The target is endoribonuclease YbeY from Verrucomicrobiota.

Target sequence: MRPELIVGNNQERLEIPESWLITLEKGGALAAGEILLKHVVIEDAPLLEHECVEIALVDDETSARVHEQFMGIEGETDVITFHHGEIVIGVEVAFKQAAENGEPPLRELFRYIVHGLLHLAGHEDEDPADRERMEAAQEPLVARLWPEIDVLA

Starting minibinder sequence: MKSFLEAALDAIEAYEAGDLSKEQVRFLREALRAITGRNFPLPEVAEIPDENIPEHFREFLKNYARI

A model of the two together, with the target as the first chain:
């Protein structure tokens, strides 16, 4: 059974409509379901063990706090995934990246959720071959599901 | 709006400032217990001294974080 996603807006730097949170929860659940069917790459992947995955939308300050305190790396980042079932997403990073790529910010937020879910399915992206495999799962899934969730926003 | 992770950050930062409360230690211990109870081979969390809980929690999350 696919997990439930809970998306919380934990920042006030950028306006995030409530409809976006609901859209991301529904789109993320669809993505998680497909990932569980097609993209689990390790036995006992964290995604198999969780009835719920929590998504925290945070500002750069909070992203940097998480990054520094729990990973020892200075500065904000786009997505941090914890195997206990929490995904921390830097909203300001997402908006900036979306603007640079000419894409809607909601689509970039969705991409980050999919990225975190793939990590929970056992994907890694430090090794180039692993990164290529992860991107090959990530980008088509985002592109296919985006039209379905875009209409919900 | 305070998520689990924001509460954990507040506790770790309070620890670093020398202001960690007993309530925050209990929070971190229960969080660590909940997280490790999913088949991870860690020492008995109840036996970890209060003063050592913050570093055990931080180290555990560091081992299971991905970007």
């Amino acid at each position: 059974m696919r997990p439930e996603l809970i998306v919380g807006n934990n920042q006030e730097r950028l306006e995030i409509p409530e409809s976006w949170l609901i859209t991301l929860e529904k789109g993320g659940a669809l993505a998680a379901g497909e990932i569980l069917l097609k993209h689990v790459v390790i036995e006992d992947a964290p995604l198999l063990e969780h009835e719920c995955v929590e998504i925290a939308l945070v500002d750069d300050e909070t992203s940097a706090r998480v990054h520094e305190q729990f990973m020892g790396i200075e500065g904000e980042t786009d997505v941090i995934t914890f195997h206990h079932g929490e995904i921390v997403i830097g909203v300001e990073v997402a908006f900036k990246q979306a603007a640079e790529n000419g894409e809607p910010p909601l689509r970039e937020l969705f991409r980050y959720i999919v990225h975190g879910l793939l990590h929970l399915a056992g994907h890694e992206d430090e090794d180039p071959a692993d990164r290529e495999r992860m991107e090959a799962a990530q980008e088509p899934l985002v592109a296919r599901l985006w039209p379905e969730i875009d209409v919900l926003a | 709006m305070k998520s689990f992770l924001e509460a954990a950050l507040d506790a770790i930062e309070a620890y670093e400032a020398g202001d960690l409360s007993k309530e925050q230690v209990r929070f971190l211990r229960e969080a660590l217990r909940a997280i490790t109870g999913r088949n991870f081979p860690l020492p008995e969390v109840a036996e970890i001294p209060d003063e050592n809980i913050p570093e055990h929690f931080r180290e555990f999350l560091k081992n299971y974080a991905r970007i």

Every structure and effect described here is a prediction, and none rests on a binding measurement.

What happens when the starting binder, our first parent, receives S3N and R66H, near its opposite ends?

Result: Predicted binding is reduced, and the parent stays. Binder Ser3 only grazes target Asn10, and Asn3 finds no stable partner. His66 keeps the backbone hydrogen bonding to target Thr81 and the packing against His119, but trades Arg66's salt bridge with target Glu124 for hydrogen bonds to Glu124 and His83. Binder Arg58 also slips off target Phe70. Either substitution could be responsible.

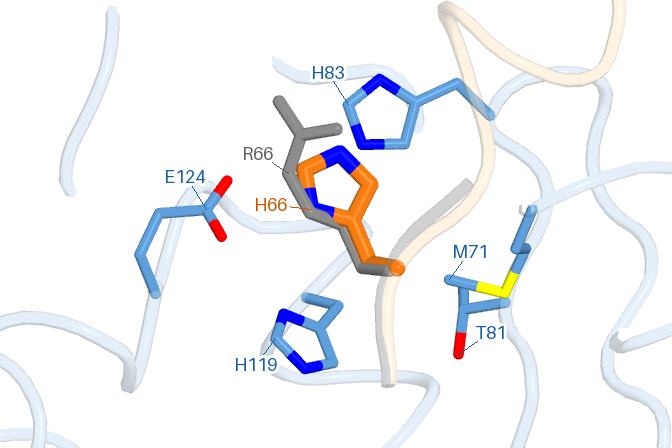
R66H beside target Met71, Thr81, His83, His119 and Glu124, with the old side chain gray, the new one orange and target residues blue. Each close-up shows one of several predicted models, with close polar atoms joined by dashes; the text follows the consensus of the predictions, so the two can differ.

What does E13M do in the binder's first helix?

Result: The mutant scores below the parent and is dropped. Binder Glu13 forms a salt bridge with target Arg65, which uncharged methionine cannot do. Losing that pairing is a plausible cause, although the mutant cannot be placed on the target with confidence.

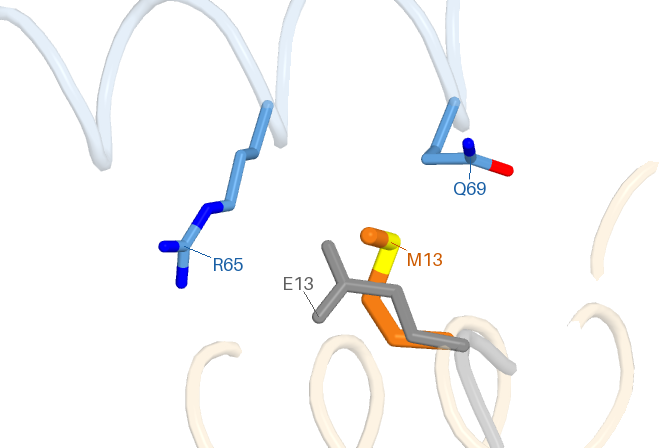
E13M with target Arg65 and Gln69.

How does the binder respond to E16R, a turn further along?

Result: The substitution is predicted to be damaging and is not kept. Binder Glu16 hydrogen-bonds to target Gln69. Arginine is longer, oppositely charged and a donor rather than an acceptor, so it may not reproduce that bond. Its actual position is uncertain.

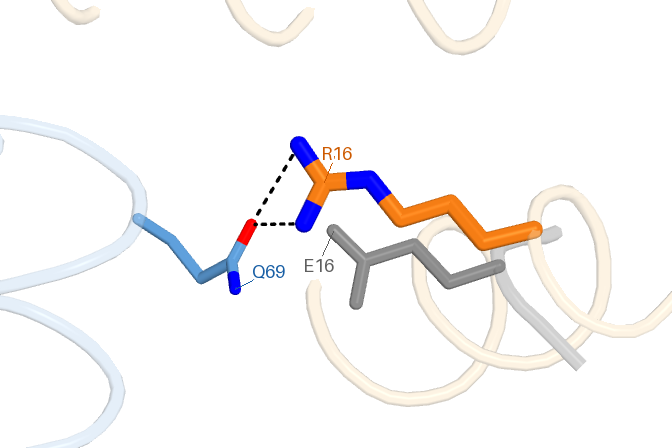
E16R with target Gln69.

What is the effect of combining S3N with R58L, in the binder's third helix?

Result: The predicted effect is negative, so the parent is retained. Binder Arg58 hydrogen-bonds to target Gln69 and lies against both Gln69 and Phe70. A leucine side chain could pack but cannot hydrogen-bond. With no reliable binding geometry and S3N also present, that explanation remains tentative.

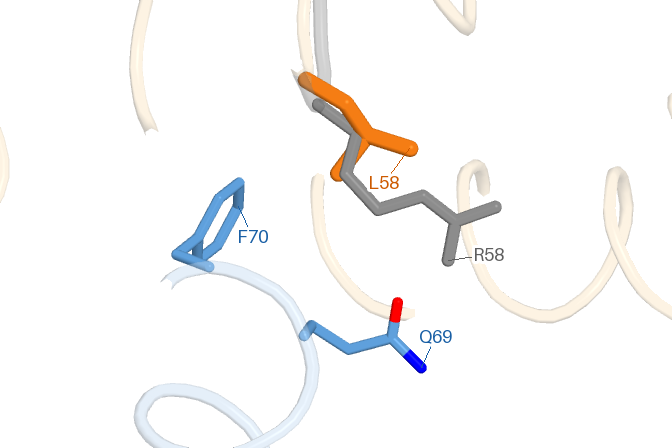
R58L with target Gln69 and Phe70.

How do E6D and L9I, both in the first helix, compare with the parent?

Result: This mutant is a poorer predicted binder and is set aside. Binder Glu6 merely brushes target Asn10 and Thr62, whereas Leu9 rests on Arg65, Val66, Gln69 and Phe70 of a target helix. Isoleucine branches closer to the backbone and might fit less well, while aspartate is less favorable in helices than glutamate. The uncertain model cannot separate these possibilities.

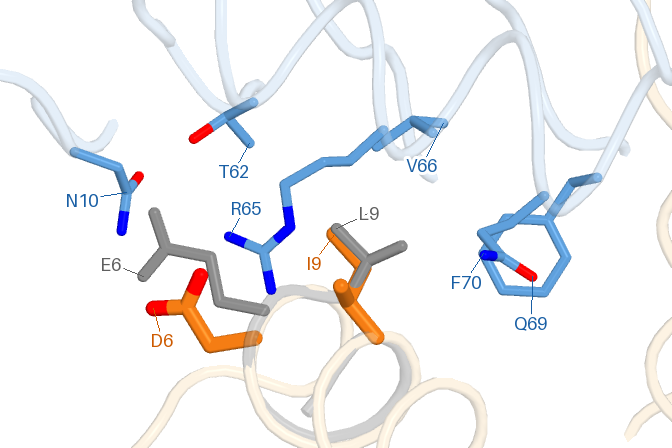
L9I and E6D with target Asn10, Thr62, Arg65, Val66, Gln69 and Phe70.

What follows from L61A in the third helix?

Result: Predicted binding is reduced, and Leu61 stays. This binder leucine lies against two target aromatic rings, Phe70 from a helix and Phe82 from a strand. Alanine is probably too short to fill the space between them, though no dependable placement emerges to show it.

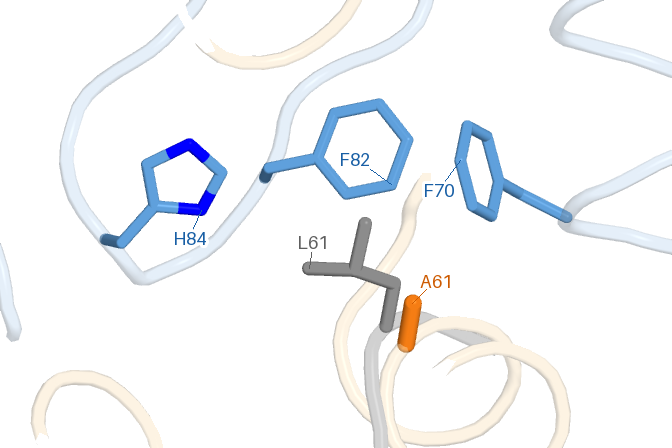
L61A with target Phe70, Phe82 and His84.

And what follows from K62W at the next position?

Result: The substitution is predicted to be advantageous, and the mutant becomes the parent. Binder Lys62 packs only against target Phe70. Trp62 keeps that contact and extends over Met71 and Gly72, where the target helix gives way to a loop. A broad aromatic ring likely covers this largely nonpolar surface better than a flexible, charged chain.

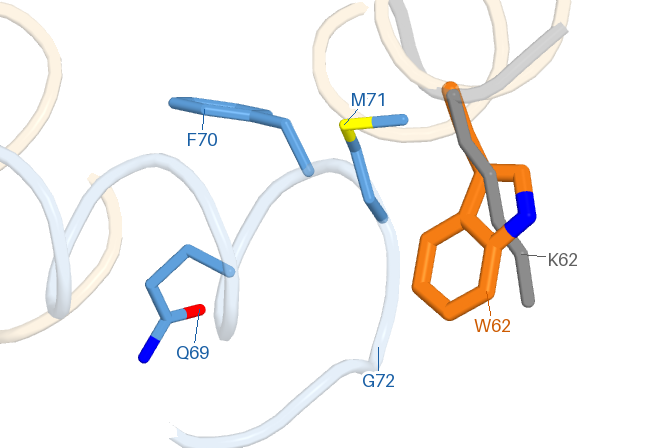
K62W with target Gln69, Phe70, Met71 and Gly72.

With Trp62 in place, what do L9Q and A65L do?

Result: The mutant scores far below the parent and is discarded. L9Q puts a polar amide where binder Leu9 meets target Val66 and Phe70. A65L enlarges a residue in the binder's tail that already touches target Met71 and Phe82. Burying a polar group or crowding the tail could each be costly, but the mutant has no trustworthy docked position to settle it.

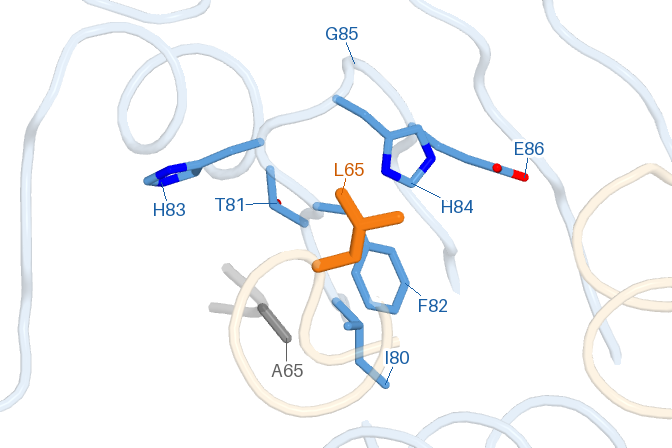
A65L, with the mutant superimposed on the earlier design's pose, beside target Ile80, Thr81, Phe82, His83, His84, Gly85 and Glu86.

What happens with L9M and E16L together?

Result: The predicted effect is strongly negative, and neither is kept. Methionine preserves the nonpolar character of binder Leu9 but changes its shape, while Leu16 cannot make Glu16's hydrogen bond to target Gln69. The arrangement of the complex is again unclear. Every mutant altering Leu9 has scored lower, though always with a second substitution that could share the blame.

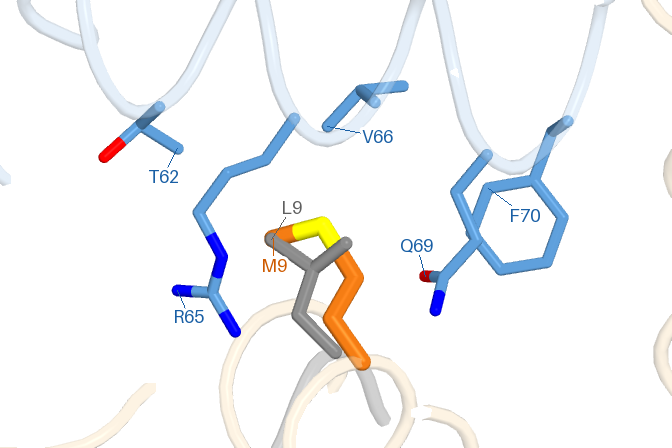
L9M with target Thr62, Arg65, Val66, Gln69 and Phe70.

How does L61N fare in the third helix?

Result: Predicted binding is sharply reduced, so the parent stands. Asparagine resembles leucine in outline, but its amide needs hydrogen-bond partners that target Phe70 and Phe82 are poorly equipped to supply. This is an inference from chemistry, since the mutant is not confidently positioned.

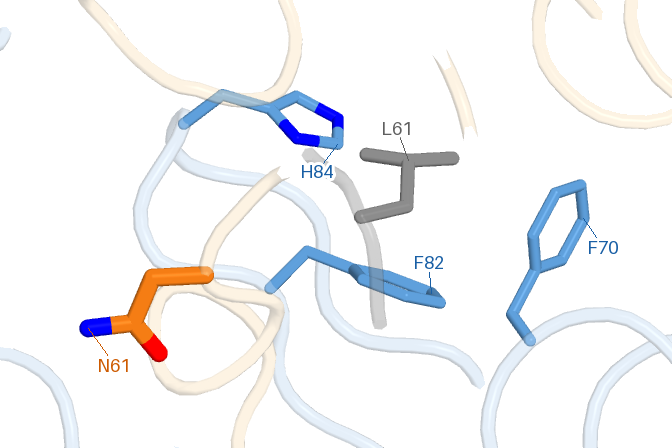
L61N, with the mutant overlaid on the earlier design's pose, beside target Phe70, Phe82 and His84.

What about L61I, which swaps leucine for its isomer?

Result: The mutant is a much poorer predicted binder and is rejected. Size and hydrophobicity hardly change, which points to shape. Branching next to the backbone may disturb the binder helix or spoil the fit against target Phe70 and Phe82, though the modelled complex is too uncertain to say which.

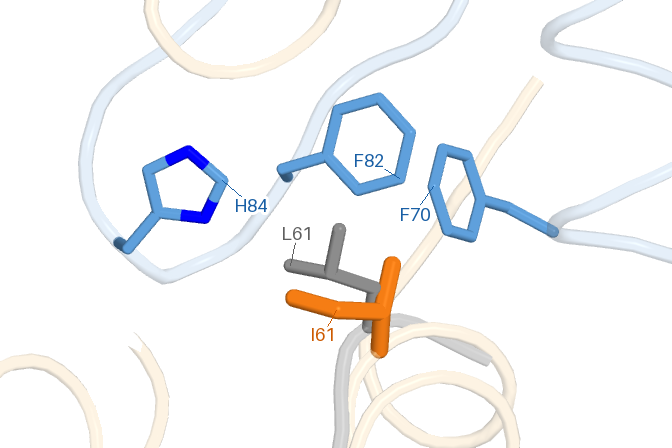
L61I with target Phe70, Phe82 and His84.

How does the unbranched side chain of L61M compare?

Result: It scores below the parent and is not carried forward. Binder Met61 retains the packing against target Phe70 and Phe82 and also reaches His84. The contacts alone do not explain the decline, although a more flexible chain may fill the site less snugly.

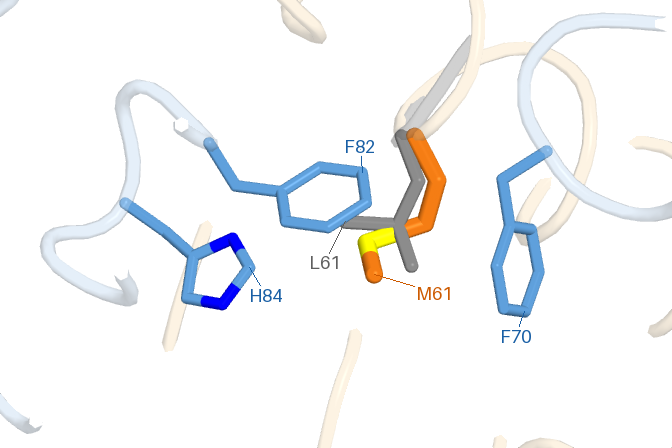
L61M with target Phe70, Phe82 and His84.

What does an aromatic ring do here, in L61F?

Result: The substitution is predicted to be highly damaging, and leucine remains. Binder Phe61 touches target Phe70, Phe82 and His84, but binder Glu16 loses its hydrogen bond to target Gln69, and binder Arg58 comes away from Phe70. The ring may push neighboring parts of the interface out of place. Taken together, the mutants at position 61 suggest a site that selects leucine's particular shape as well as its hydrophobicity.

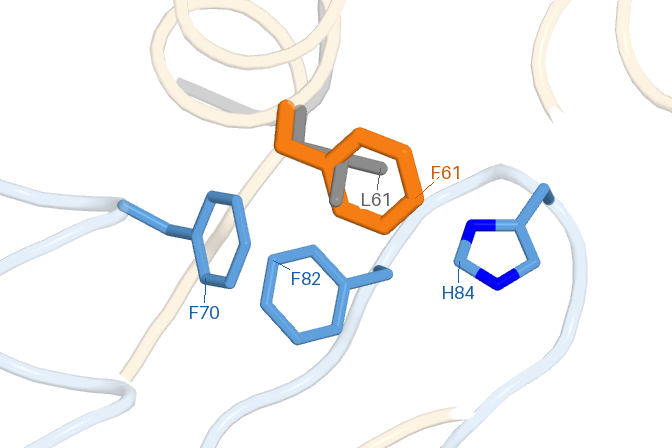
L61F with target Phe70, Phe82 and His84.

What is the effect of L5I, early in the first helix?

Result: Predicted binding is improved, and this mutant is the new parent. Binder Leu5 packs against target Val66 and Val88. Ile5 holds both and also meets Phe70 and Phe82, apparently fitting more fully into the hydrophobic patch between the target's helix and strands. The same swap was very costly at position 61, so even a conservative substitution has to be judged in its own surroundings.

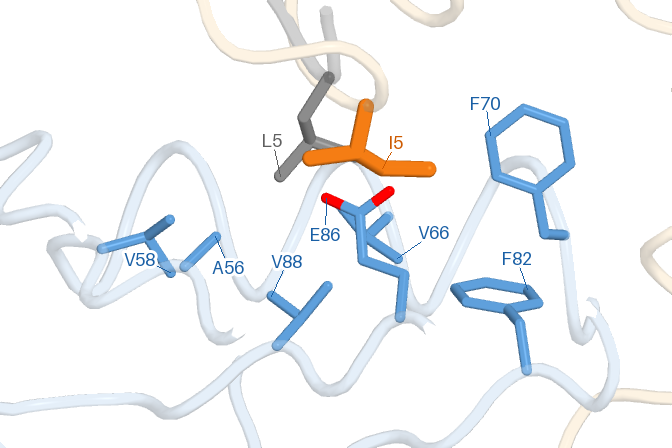
L5I with target Ala56, Val58, Val66, Phe70, Phe82, Glu86 and Val88.

How do Y64H and I67N affect the binder's C-terminal end?

Result: The mutant scores above the parent and replaces it. Binder His64, like Tyr64, packs against target His83 and pairs with its backbone. The larger change is at the last residue. Binder Ile67 packs against target His67 and Met71, with its backbone hydrogen-bonded to His115 and His119. Asn67 keeps the Met71 and His115 contacts and adds hydrogen bonds to target His67, Thr77 and the backbone of Val79. An amide seems well suited to this polar pocket, but neither substitution is tried alone, so the credit cannot be assigned.

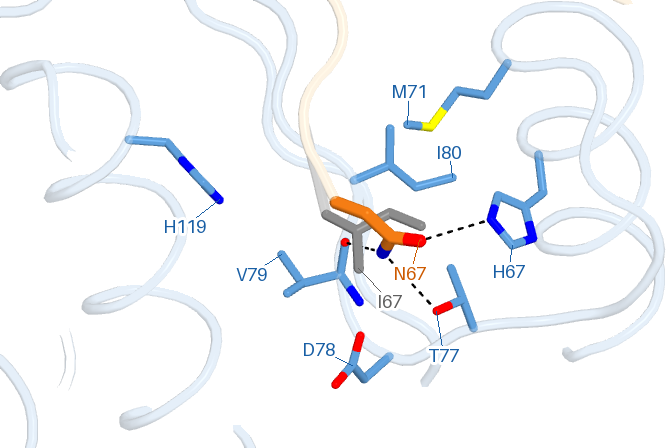
I67N with target His67, Met71, Thr77, Asp78, Val79, Ile80 and His119.

What does S3A do in the binder's N-terminal loop?

Result: It is predicted to be tolerated, with no clear gain, so Ser3 stays. Binder Ala3 only skims target Asn10 and Ala56, much as serine skims Asn10. Binder Ile12 loses its contact with target Gln69 at no evident cost. In this parent, the serine hydroxyl appears to contribute little.

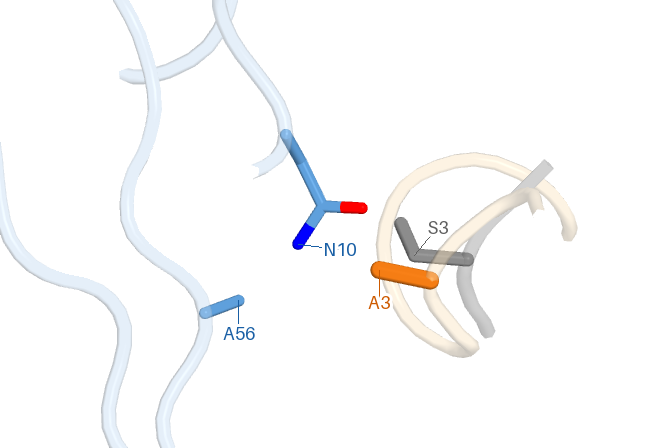
S3A with target Asn10 and Ala56.

How does W62F, exchanging one aromatic side chain for another, compare?

Result: Predicted binding is essentially unchanged, and Trp62 is retained. Binder Phe62 still covers target Phe70 and Met71 but no longer reaches Gly72, while binder Asn39 picks up a contact with target Glu49. This suggests that an aromatic face on Phe70 and Met71 matters more than tryptophan's extra reach.

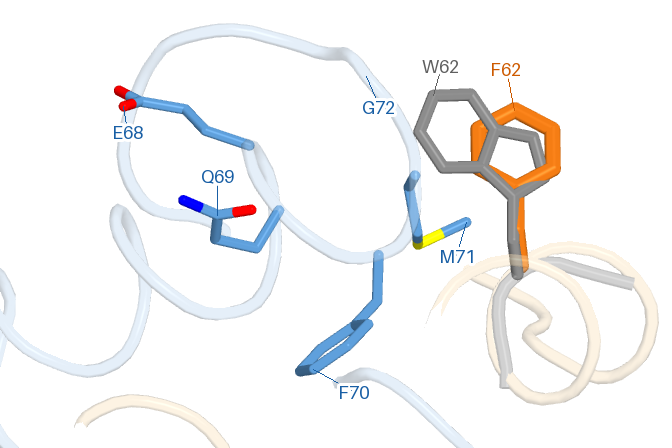
W62F with target Glu68, Gln69, Phe70, Met71 and Gly72.

What happens when F4L and E6L are made on either side of binder Ile5?

Result: The predicted effect is positive, and the mutant becomes the parent. Binder Leu4, like Phe4, makes only glancing contact with target His84 and Glu86. Leu6 packs against target Asn10 and Val58, where Glu6 only grazed Asn10, plausibly extending the hydrophobic interface. Nearby, binder Ser3 and the backbone of Ile5 now hydrogen-bond to target Glu86, and Ile5 gains contact with His84, although binder Arg58 leaves target Phe70. The gain belongs to the pair, as neither substitution is isolated.

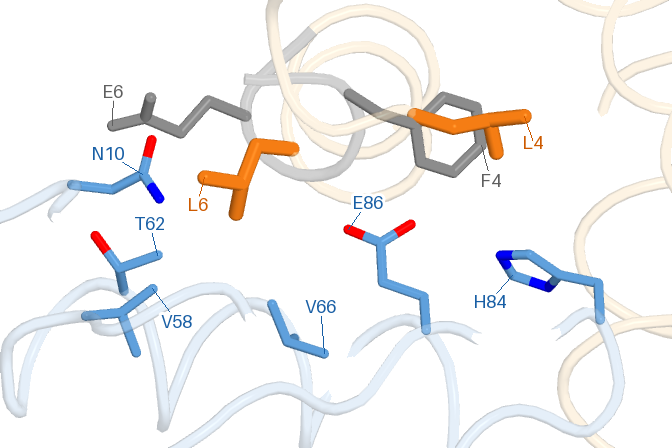
E6L and F4L with target Asn10, Val58, Thr62, Val66, His84 and Glu86.

What is the outcome of L4M together with the charge reversal R66E?

Result: The mutant scores about level with the parent, which is kept. Binder Met4 settles against target His84. Binder Glu66 loses the salt bridge and puts a like charge near target Glu124, yet it keeps the backbone pairing with Thr81 and hydrogen-bonds to target His83 and His119. These contacts, or Met4, may offset the repulsion. The salt bridge thus looks replaceable, which cautions against blaming its loss alone for the earlier result with S3N and R66H.

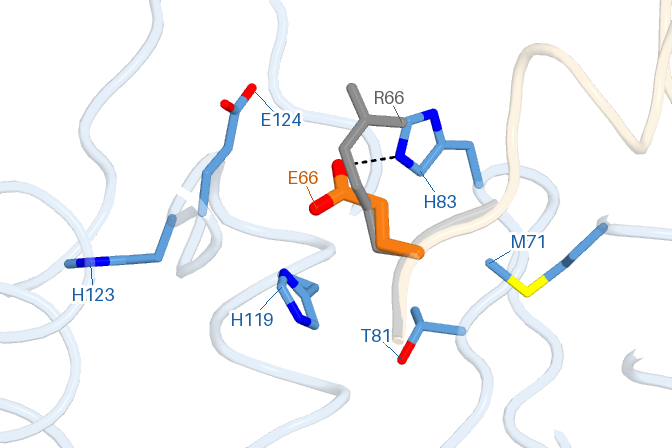
R66E with target Met71, Thr81, His83, His119, His123 and Glu124.

The best design carries F4L, L5I, E6L, K62W, Y64H and I67N. It is a far better predicted binder than the starting design, and its interface is modelled with confidence.

Final sequence: MKSLILAALDAIEAYEAGDLSKEQVRFLREALRAITGRNFPLPEVAEIPDENIPEHFREFLWNHARN

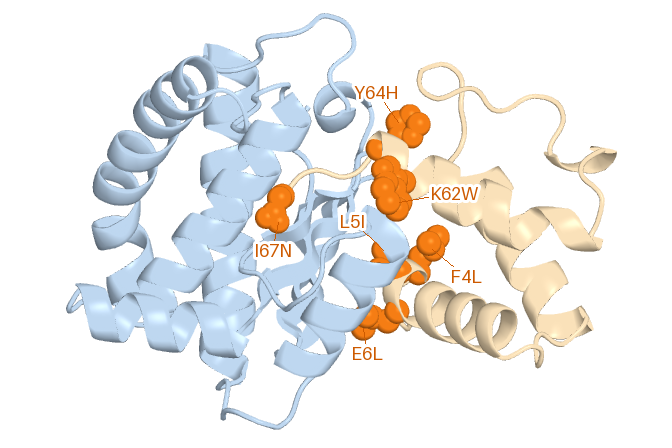
The final complex, with the target pale blue, the binder pale orange and the side chains that differ from the start shown as orange spheres.

The predictions favor a binder that closely covers the target's hydrophobic patch of Val66, Phe70, Met71 and Phe82. On the binder, that means isoleucine at 5, leucine at 61 and an aromatic ring at 62, either tryptophan or phenylalanine. Position 61 is especially demanding, as smaller, polar, differently branched, unbranched and aromatic replacements all score lower. Leu9 and the small Ala65 also seem worth preserving, and Leu6 usefully reaches target Val58, though the evidence for these comes only from paired substitutions.

Around this core, the predictions favor polar partners for the target helix: binder Asp10 and Glu13 for target Arg65, and binder Glu16 and Arg58 for target Gln69. Making position 13 nonpolar or position 16 positive is best avoided. The binder's C-terminal end pairs its backbone with target Thr81 and His83 through residues 66 and 64, and Asn67, adopted together with His64, offers hydrogen bonds to target His67 and Thr77. Binder positions 3, 4 and 66 appear to allow some variation. Elsewhere, extra bulk or an additional contact is no guarantee of better predicted binding, particularly if it disturbs the fit around target Gln69 and Phe70.